Client: Which surface of the target, DNA polymerase III subunit chi, does this minibinder cover?

Target: MPDIWFYHLEKTPLPQVLPDLLEKVVQKGWRAYIHGHEDDKIDTLNAELWTYNPAAFLAHGKEGDELAPRQPILMGTSGVMVNKPEVYVSVSPIDMPDISTTERCMVVFEGADTDHLAWARSQWKRLKGESLELAYWKQNAQGRWEKIQ

Starting binder: MTKEELRKRLKKAVNLAISALEKNDEKKYARNLDFLEVFLYEIRKNPDVSSEDVKEVVEELIKKYPDYPEIAKILRK

Predicted complex (target, then binder):
């Protein structure tokens, strides 16, 4: 079972934060799967990863494409992790697939989205009862990640 | 994507592979070669990236890193 890290966003939108997290994944030689609830969210994230930091290397693609099994960063709605990632990333309040084969689960949510926040809190409570290694990260006023738990 | 942005991104991908090879991390090296190949595929199909810029940057990188034939082979694809 992976370590499970919750990323609570305050002021910076998810598409502006996610690339920094993914760059660290790629620098380890790891793959990630990004699980979102609908194609519009996936398309938005896909486009923003191309335009993020021009010096950054964030090779990525969408599920269903020919090279999906080989993508460093694969994005989709199905939760079928065909790229066999070390990192699962939840960006929507949707049920997780079987993540037992991963090293890290990241639950990324915006605090201003009250439904997503409520979902994230319910996942924290459920997973804490399962004796898993959990961490909770929140952005401070300067936009830096601080471990709260 | 500008030619300079393309150069920086491809150079980063190549250097990740070189760094892994220099540290004798065979698993990470193989993974980073695969990442480079997939990234080139996505770049070449992206309509906002000039195919001429890709050709020029690829040739620059092959000349800059002559001691890495596996990387050069991927860059030529």
């Amino acid at each position: 079972m992976p370590d499970i890290w919750f990323y609570h966003l305050e002021k910076t939108p998810l598409p502006q934060v996610l690339p920094d997290l993914l760059e660290k994944v790629v620098q380890k030689g790891w793959r990630a799967y990004i699980h979102g609830h609908e194609d519009d969210k996936i398309d938005t994230l896909n486009a923003e990863l191309w335009t993020y930091n021009p010096a950054a290397f964030l090779a990525h693609g969408k599920e269903g494409d020919e090279l999906a099994p080989r993508q460093p960063i694969l994005m989709g709605t199905s939760g079928v992790m065909v790229n066999k990632p070390e990192v699962y990333v939840s960006v929507s309040p949707i049920d997780m697939p079987d993540i037992s084969t991963t090293e890290r689960c990241m639950v990324v949510f915006e605090g201003a989205d009250t439904d997503h926040l409520a979902w994230a809190r319910s996942q924290w409570k459920r997973l804490k009862g399962e004796s898993l290694e959990l961490a909770y990260w929140k952005q401070n006023a300067q936009g830096r990640w601080e471990k709260i738990q | 994507m500008t030619k300079e942005e393309l150069r920086k991104r491809l150079k980063k991908a190549v250097n990740l592979a070189i760094s892994a090879l220099e540290k004798n991390d065979e698993k990470k090296y193989a993974r980073n070669l695969d990442f480079l190949e997939v990234f080139l595929y996505e770049i070449r199909k992206n309509p906002d990236v000039s195919s001429e810029d890709v050709k020029e940057v690829v040739e620059e990188l092959i000349k800059k890193y002559p001691d890495y034939p596996e990387i050069a082979k991927i860059l030529r694809k």

Consultant: Two binder helices lie across a patch of loops and neighbouring helix and strand residues, with both hydrophobic and charged side chains. All structures and outcomes here are computed rather than measured, each effect coming from a comparison of predicted interfaces.

Client: What does changing binder aspartate 34 to glutamine do?

Consultant: Asp34, on the second helix, forms salt bridges with target Arg31 and Arg70. The mutant scores below the start. Glutamine keeps only a hydrogen bond to target Arg31, so the negative charge probably matters.

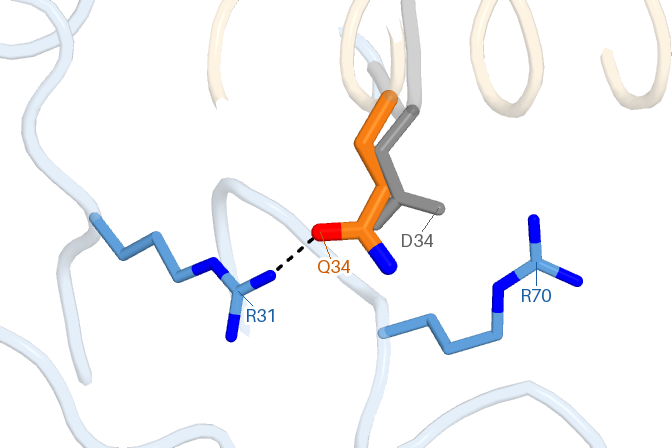
Aspartate 34 to glutamine near target Arg31 and Arg70, with the old side chain gray, the new one orange and target residues blue. Each close-up shows one of several predicted models, with close polar atoms joined by dashes; the discussion ignores those that don't recur across predictions.

Client: What about glutamate 5 to aspartate, phenylalanine 35 to aspartate and tyrosine 41 to leucine?

Consultant: Glu5 touches target Pro54, Tyr41 touches target Leu67, and Phe35 nestles among target Val26, Gly29, Trp30, Arg31, Phe57 and Pro72. Computed binding is about level, so the start stays. Asp5 and Leu41 keep their partners, while Asp35 touches Pro72 and forms a salt bridge with target Arg31, perhaps offsetting the lost packing.

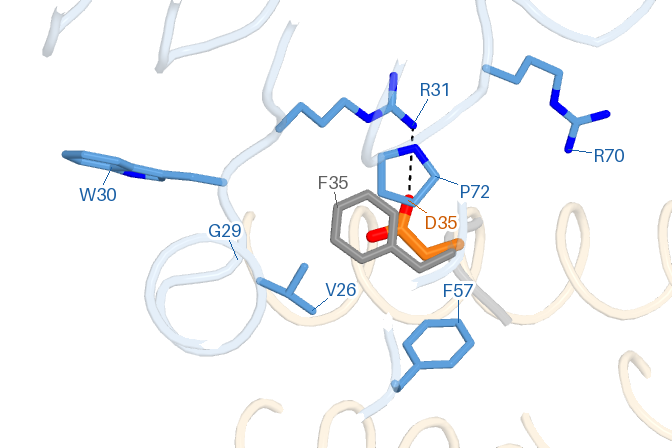
Phenylalanine 35 to aspartate, with target Arg31, Phe57 and Pro72.

Client: And alanine 13 to aspartate?

Consultant: Ala13, on the first helix, rests against target Phe57. This mutant ranks lower. Aspartate finds no lasting partner, and a charge probably sits poorly beside that aromatic ring.

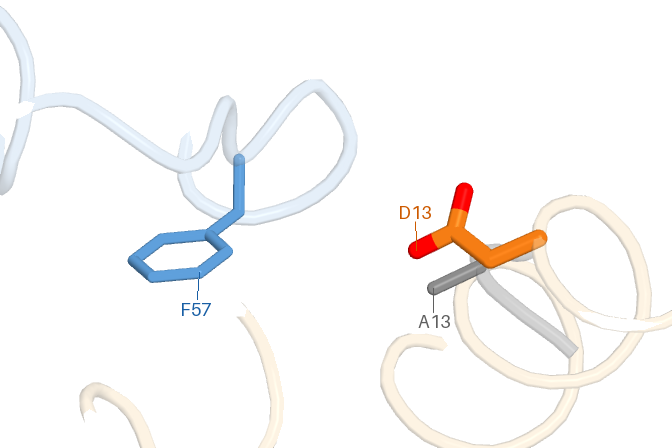
Alanine 13 to aspartate, with target Phe57.

Client: How about glutamate 5 to methionine, arginine 31 to histidine and glutamate 42 to leucine?

Consultant: Glu5 touches target Pro54. Binder Arg31 hydrogen-bonds to the target's Gly29 backbone and pairs with its Glu86, while Glu42 touches target Trp50 and hydrogen-bonds to target Gln71. The modelled interface deteriorates sharply. The binder cannot be placed reliably; lost polar contacts may be responsible, but no single substitution can be blamed.

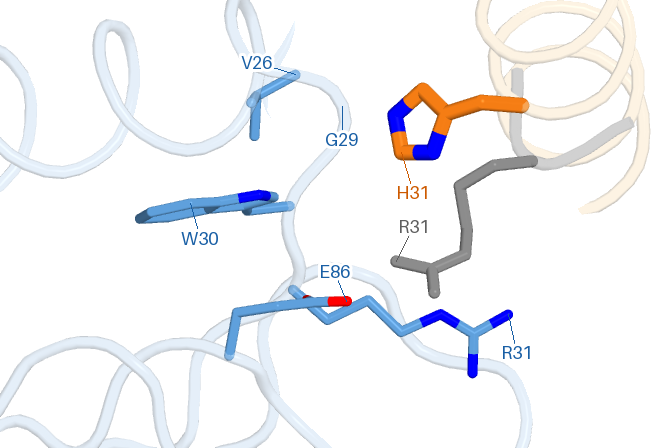
Arginine 31 to histidine, with target Gly29, Arg31 and Glu86.

Client: Take valine 38 to histidine, phenylalanine 39 to isoleucine and lysine 45 to histidine.

Consultant: Val38 meets target Leu67, Arg70 and Gln71, Phe39 meets target Trp50, Phe57 and Ala59, and Lys45 has no regular partner. The mutant is expected to be a far weaker binder. Its position on the target is uncertain, plausibly because hydrophobic packing along the second helix is disrupted.

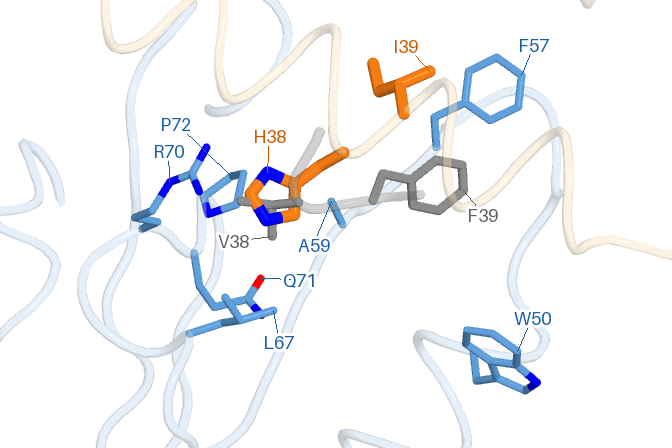
Valine 38 to histidine and phenylalanine 39 to isoleucine, with target Trp50, Phe57 and Leu67.

Client: What does alanine 13 to isoleucine do?

Consultant: Ala13 lies against target Phe57. Computed binding goes up, making this the running best. Ile13 itself holds no consistent contact, so the cause is unclear. Elsewhere, binder Lys12 and Lys27 gain salt bridges with target Glu23 and Glu86, while some first-helix contacts disappear, suggesting a shift in how the binder sits.

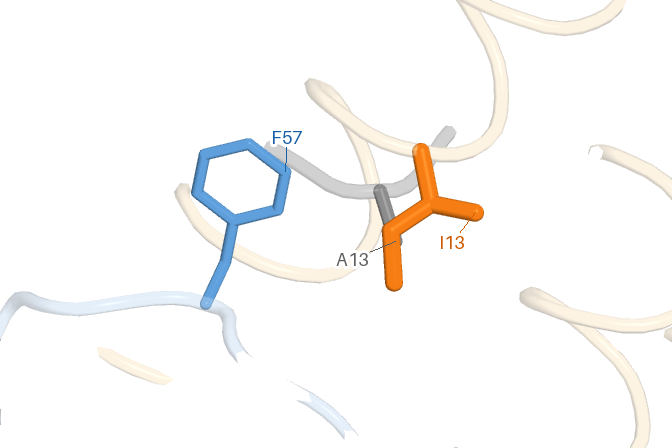
Alanine 13 to isoleucine, with target Phe57.

Client: With Ile13 carried forward, what about lysine 8 to glutamate?

Consultant: Lys8 now makes no persistent contact with the target. The ranking hardly moves, and lysine stays. Glutamate finds no partner either, which probably explains why the charge reversal is tolerated.

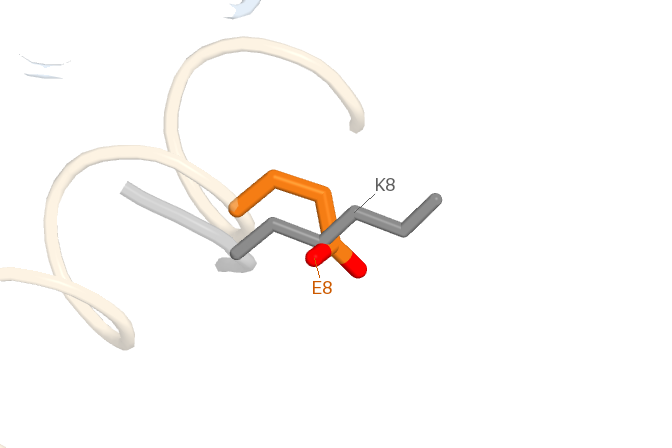
Lysine 8 to glutamate, with no target residue near enough to draw.

Client: And aspartate 34 to glutamate?

Consultant: Asp34 pairs with target Arg31 and Arg70 and leans on the latter. The mutant scores below the running best. Glutamate keeps those contacts, so they don't explain the drop; the longer side chain may simply fit less comfortably.

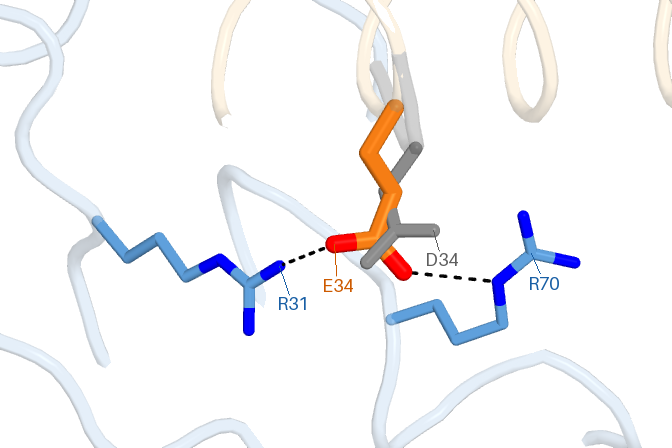
Aspartate 34 to glutamate, with target Arg31 and Arg70.

Client: What about lysine 28 to serine, aspartate 34 to glycine and phenylalanine 39 to valine?

Consultant: Binder Lys28 lies against the target's Lys28 and Gly29, Asp34 engages the target arginines, and Phe39 now only grazes target Ala59. Computed binding goes down steeply. No dependable placement emerges. Glycine removes the charge and may loosen the helix, though the other substitutions could contribute.

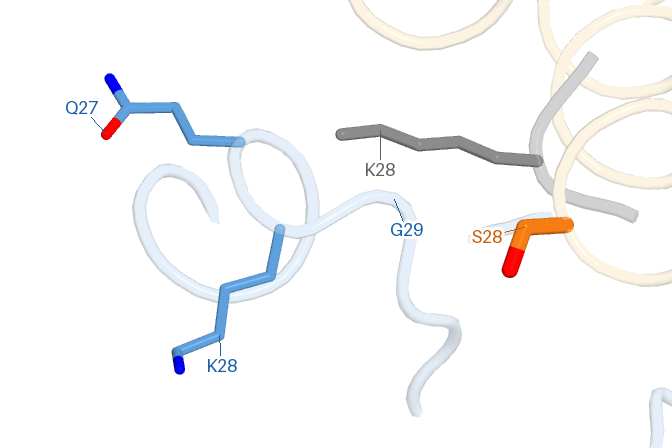
Lysine 28 to serine, with target Gln27, Lys28 and Gly29.

Client: How about arginine 9 to serine, isoleucine 13 to glycine and phenylalanine 39 to tyrosine?

Consultant: Arg9 touches target Ala55, Ile13 has no stable partner, and Phe39 skims target Ala59. The modelled interface improves greatly, and this becomes the running best. Ser9 forms a backbone-to-backbone hydrogen bond with Ala55, Gly13 brushes target Phe57, and Tyr39 settles against target Trp50, Phe57, Leu58 and Ala59. Binder Lys12 also bonds to the Ala55 backbone. Smaller side chains may let the first helix approach this target loop, but the substitutions arrive together.

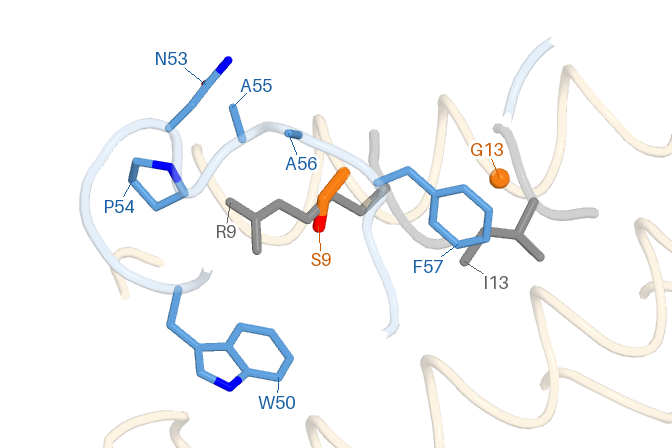
Arginine 9 to serine and isoleucine 13 to glycine, with target Pro54, Ala55 and Phe57.

Client: From there, what about serine 9 to asparagine, asparagine 32 to alanine and aspartate 34 to asparagine?

Consultant: Ser9 bonds to target Ala55, Asn32 lightly touches target Val26 and Gly29, and Asp34 pairs with the target arginines. This mutant ranks far lower. Asn9 bonds instead to the backbone of target Pro54 and Ala56, Ala32 loses contact, and Asn34 trades its salt bridges for hydrogen bonds to target Arg70. Lost charge is a plausible contributor, as with glutamine earlier.

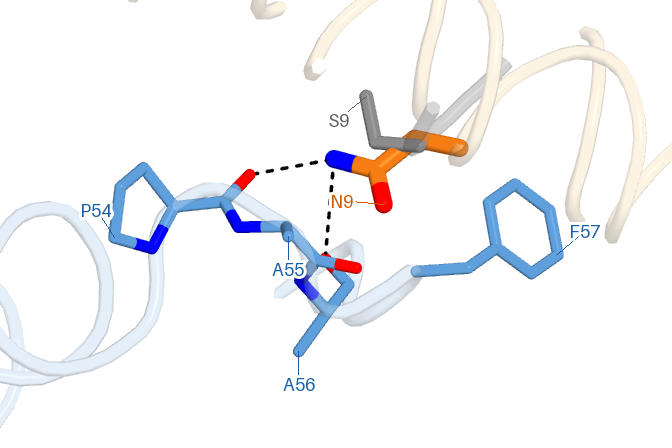
Serine 9 to asparagine, with target Pro54, Ala55 and Ala56.

Client: Take phenylalanine 35 to isoleucine, leucine 36 to alanine and valine 38 to leucine.

Consultant: Phe35 spreads across the target from Val26 to Pro72, Leu36 touches target Phe57, and Val38 meets target Leu67, Arg70, Gln71 and Pro72. The result is expected to be a much weaker binder. Ile35 retains only Phe57 and Pro72, Ala36 scarcely reaches Phe57, and Leu38 loses Pro72. The combined loss of packing is the likely cause.

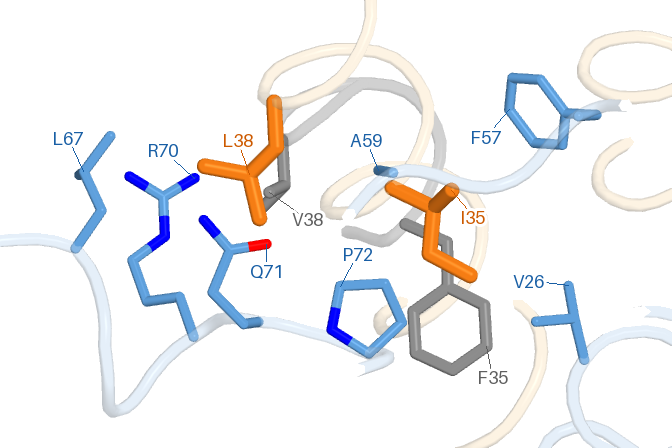
Phenylalanine 35 to isoleucine and valine 38 to leucine, with target Phe57, Leu67 and Pro72.

Client: What does tyrosine 39 to phenylalanine do alone?

Consultant: Tyr39 contacts target Trp50, Phe57, Leu58 and Ala59. The mutant scores about even with the running best, which keeps tyrosine. Phenylalanine holds all but Leu58, so the hydroxyl seems dispensable, and the earlier gain probably owes more to binder positions 9 and 13.

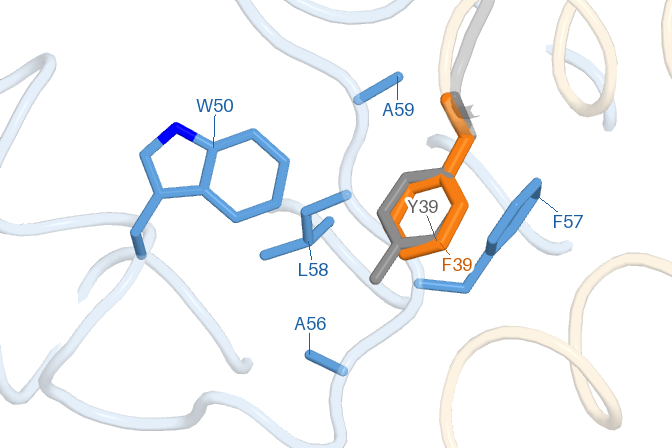
Tyrosine 39 to phenylalanine, with target Trp50, Phe57, Leu58 and Ala59.

Client: And serine 9 to isoleucine, glycine 13 to proline and tyrosine 39 to phenylalanine?

Consultant: Ser9 bonds to target Ala55, Gly13 just reaches target Phe57, and Tyr39 lies against that loop and target Trp50. The modelled interface deteriorates badly. Ile9 touches Ala55 and Phe57 without the backbone bond, Pro13 makes no lasting contact, and Phe39 loses Trp50. Since phenylalanine alone is tolerated, suspicion falls on bulk at position 9, a helix-distorting proline, or both.

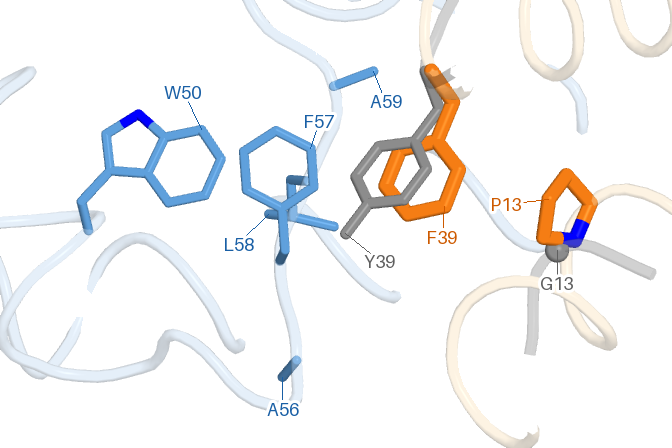
Tyrosine 39 to phenylalanine and glycine 13 to proline, with target Trp50, Phe57 and Ala59.

Client: How about valine 38 to glutamate?

Consultant: Val38 sits among target Leu67, Arg70, Gln71 and Pro72. Computed binding goes down. Glutamate gains a salt bridge with Arg70 but leaves Leu67 and Gln71, and binder Asp34 loses its bridge to target Arg31. The new charge pair apparently cannot repay those losses.

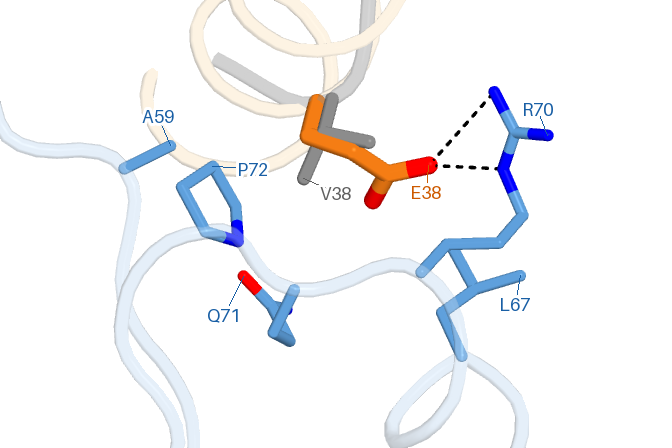
Valine 38 to glutamate, with target Leu67, Arg70, Gln71 and Pro72.

Client: What about lysine 8 to tryptophan, glutamate 37 to tryptophan and tyrosine 39 to isoleucine?

Consultant: Lys8 touches target Ala55, Glu37 pairs with target Arg70, and Tyr39 covers target Trp50 and Phe57 through Ala59. The mutant scores far below the running best. The tryptophans rest on Ala55 and Arg70, but Ile39 only skims Phe57 and Ala59, and binder Ser9 and Lys12 lose their bonds to Ala55. Losing the ring at position 39 may contribute, though it is not isolated here.

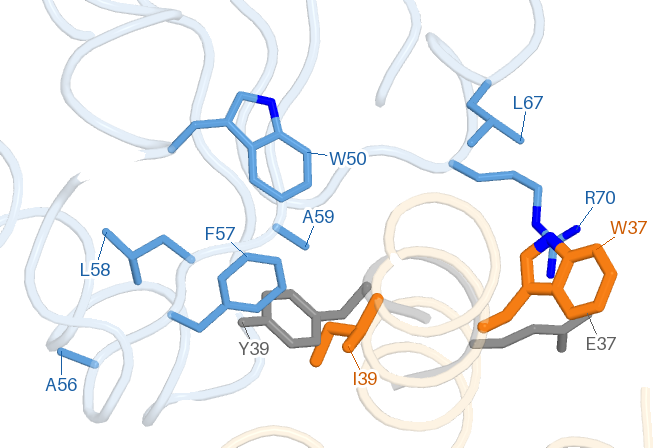
Tyrosine 39 to isoleucine and glutamate 37 to tryptophan, with target Trp50, Phe57 and Arg70.

Client: And glutamate 37 to arginine?

Consultant: Glu37 forms a salt bridge with target Arg70. Predicted binding is essentially unchanged, and glutamate stays. Arginine makes only glancing contact with Arg70, suggesting that this bridge adds little.

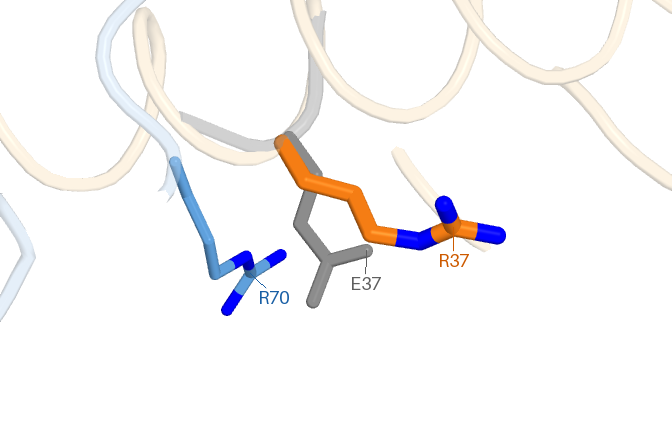
Glutamate 37 to arginine, with target Arg70.

Client: Which design is best overall?

Consultant: The one that differs from the start by arginine 9 to serine, alanine 13 to glycine and phenylalanine 39 to tyrosine. It ranks far higher than the start, with a confidently predicted interface.

Final binder: MTKEELRKSLKKGVNLAISALEKNDEKKYARNLDFLEVYLYEIRKNPDVSSEDVKEVVEELIKKYPDYPEIAKILRK

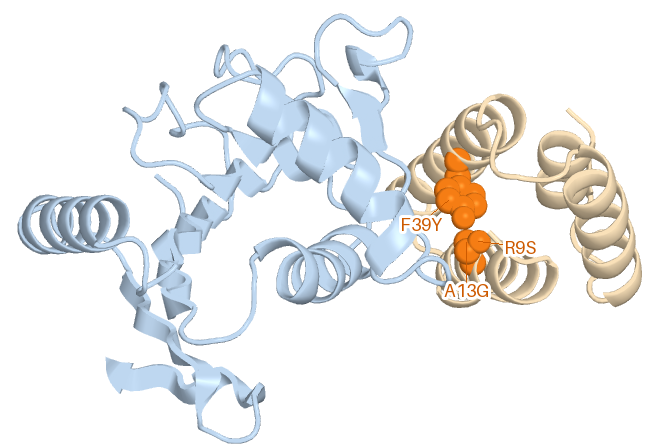
The final complex, with the target pale blue, the binder pale orange and side chains that differ from the start as orange spheres.

Client: So what does this target want from a binder?

Consultant: On the first helix, the predictions favor small residues at positions 9 and 13 together, with backbone hydrogen bonding to target Ala55. Size is no simple rule, though, since isoleucine at 13 ranks above alanine.

On the second helix, they favor aspartate at 34 beside target Arg31 and Arg70, compact hydrophobic valine at 38 near target Leu67, and either tyrosine or phenylalanine at 39 against target Trp50 and Phe57. Binder Phe35 packs broadly, although aspartate is tolerated there in one combination. Binder Arg31 and Glu42 supply polar contacts whose individual worth is unresolved, and positions 8 and 37 each accept a charge reversal in the setting tried.

The predictions argue against neutralizing or lengthening Asp34, and against aspartate at 13 or glutamate at 38. Proline at 13 and a branched aliphatic residue at 39 also look unfavorable, though that evidence comes only from combined substitutions.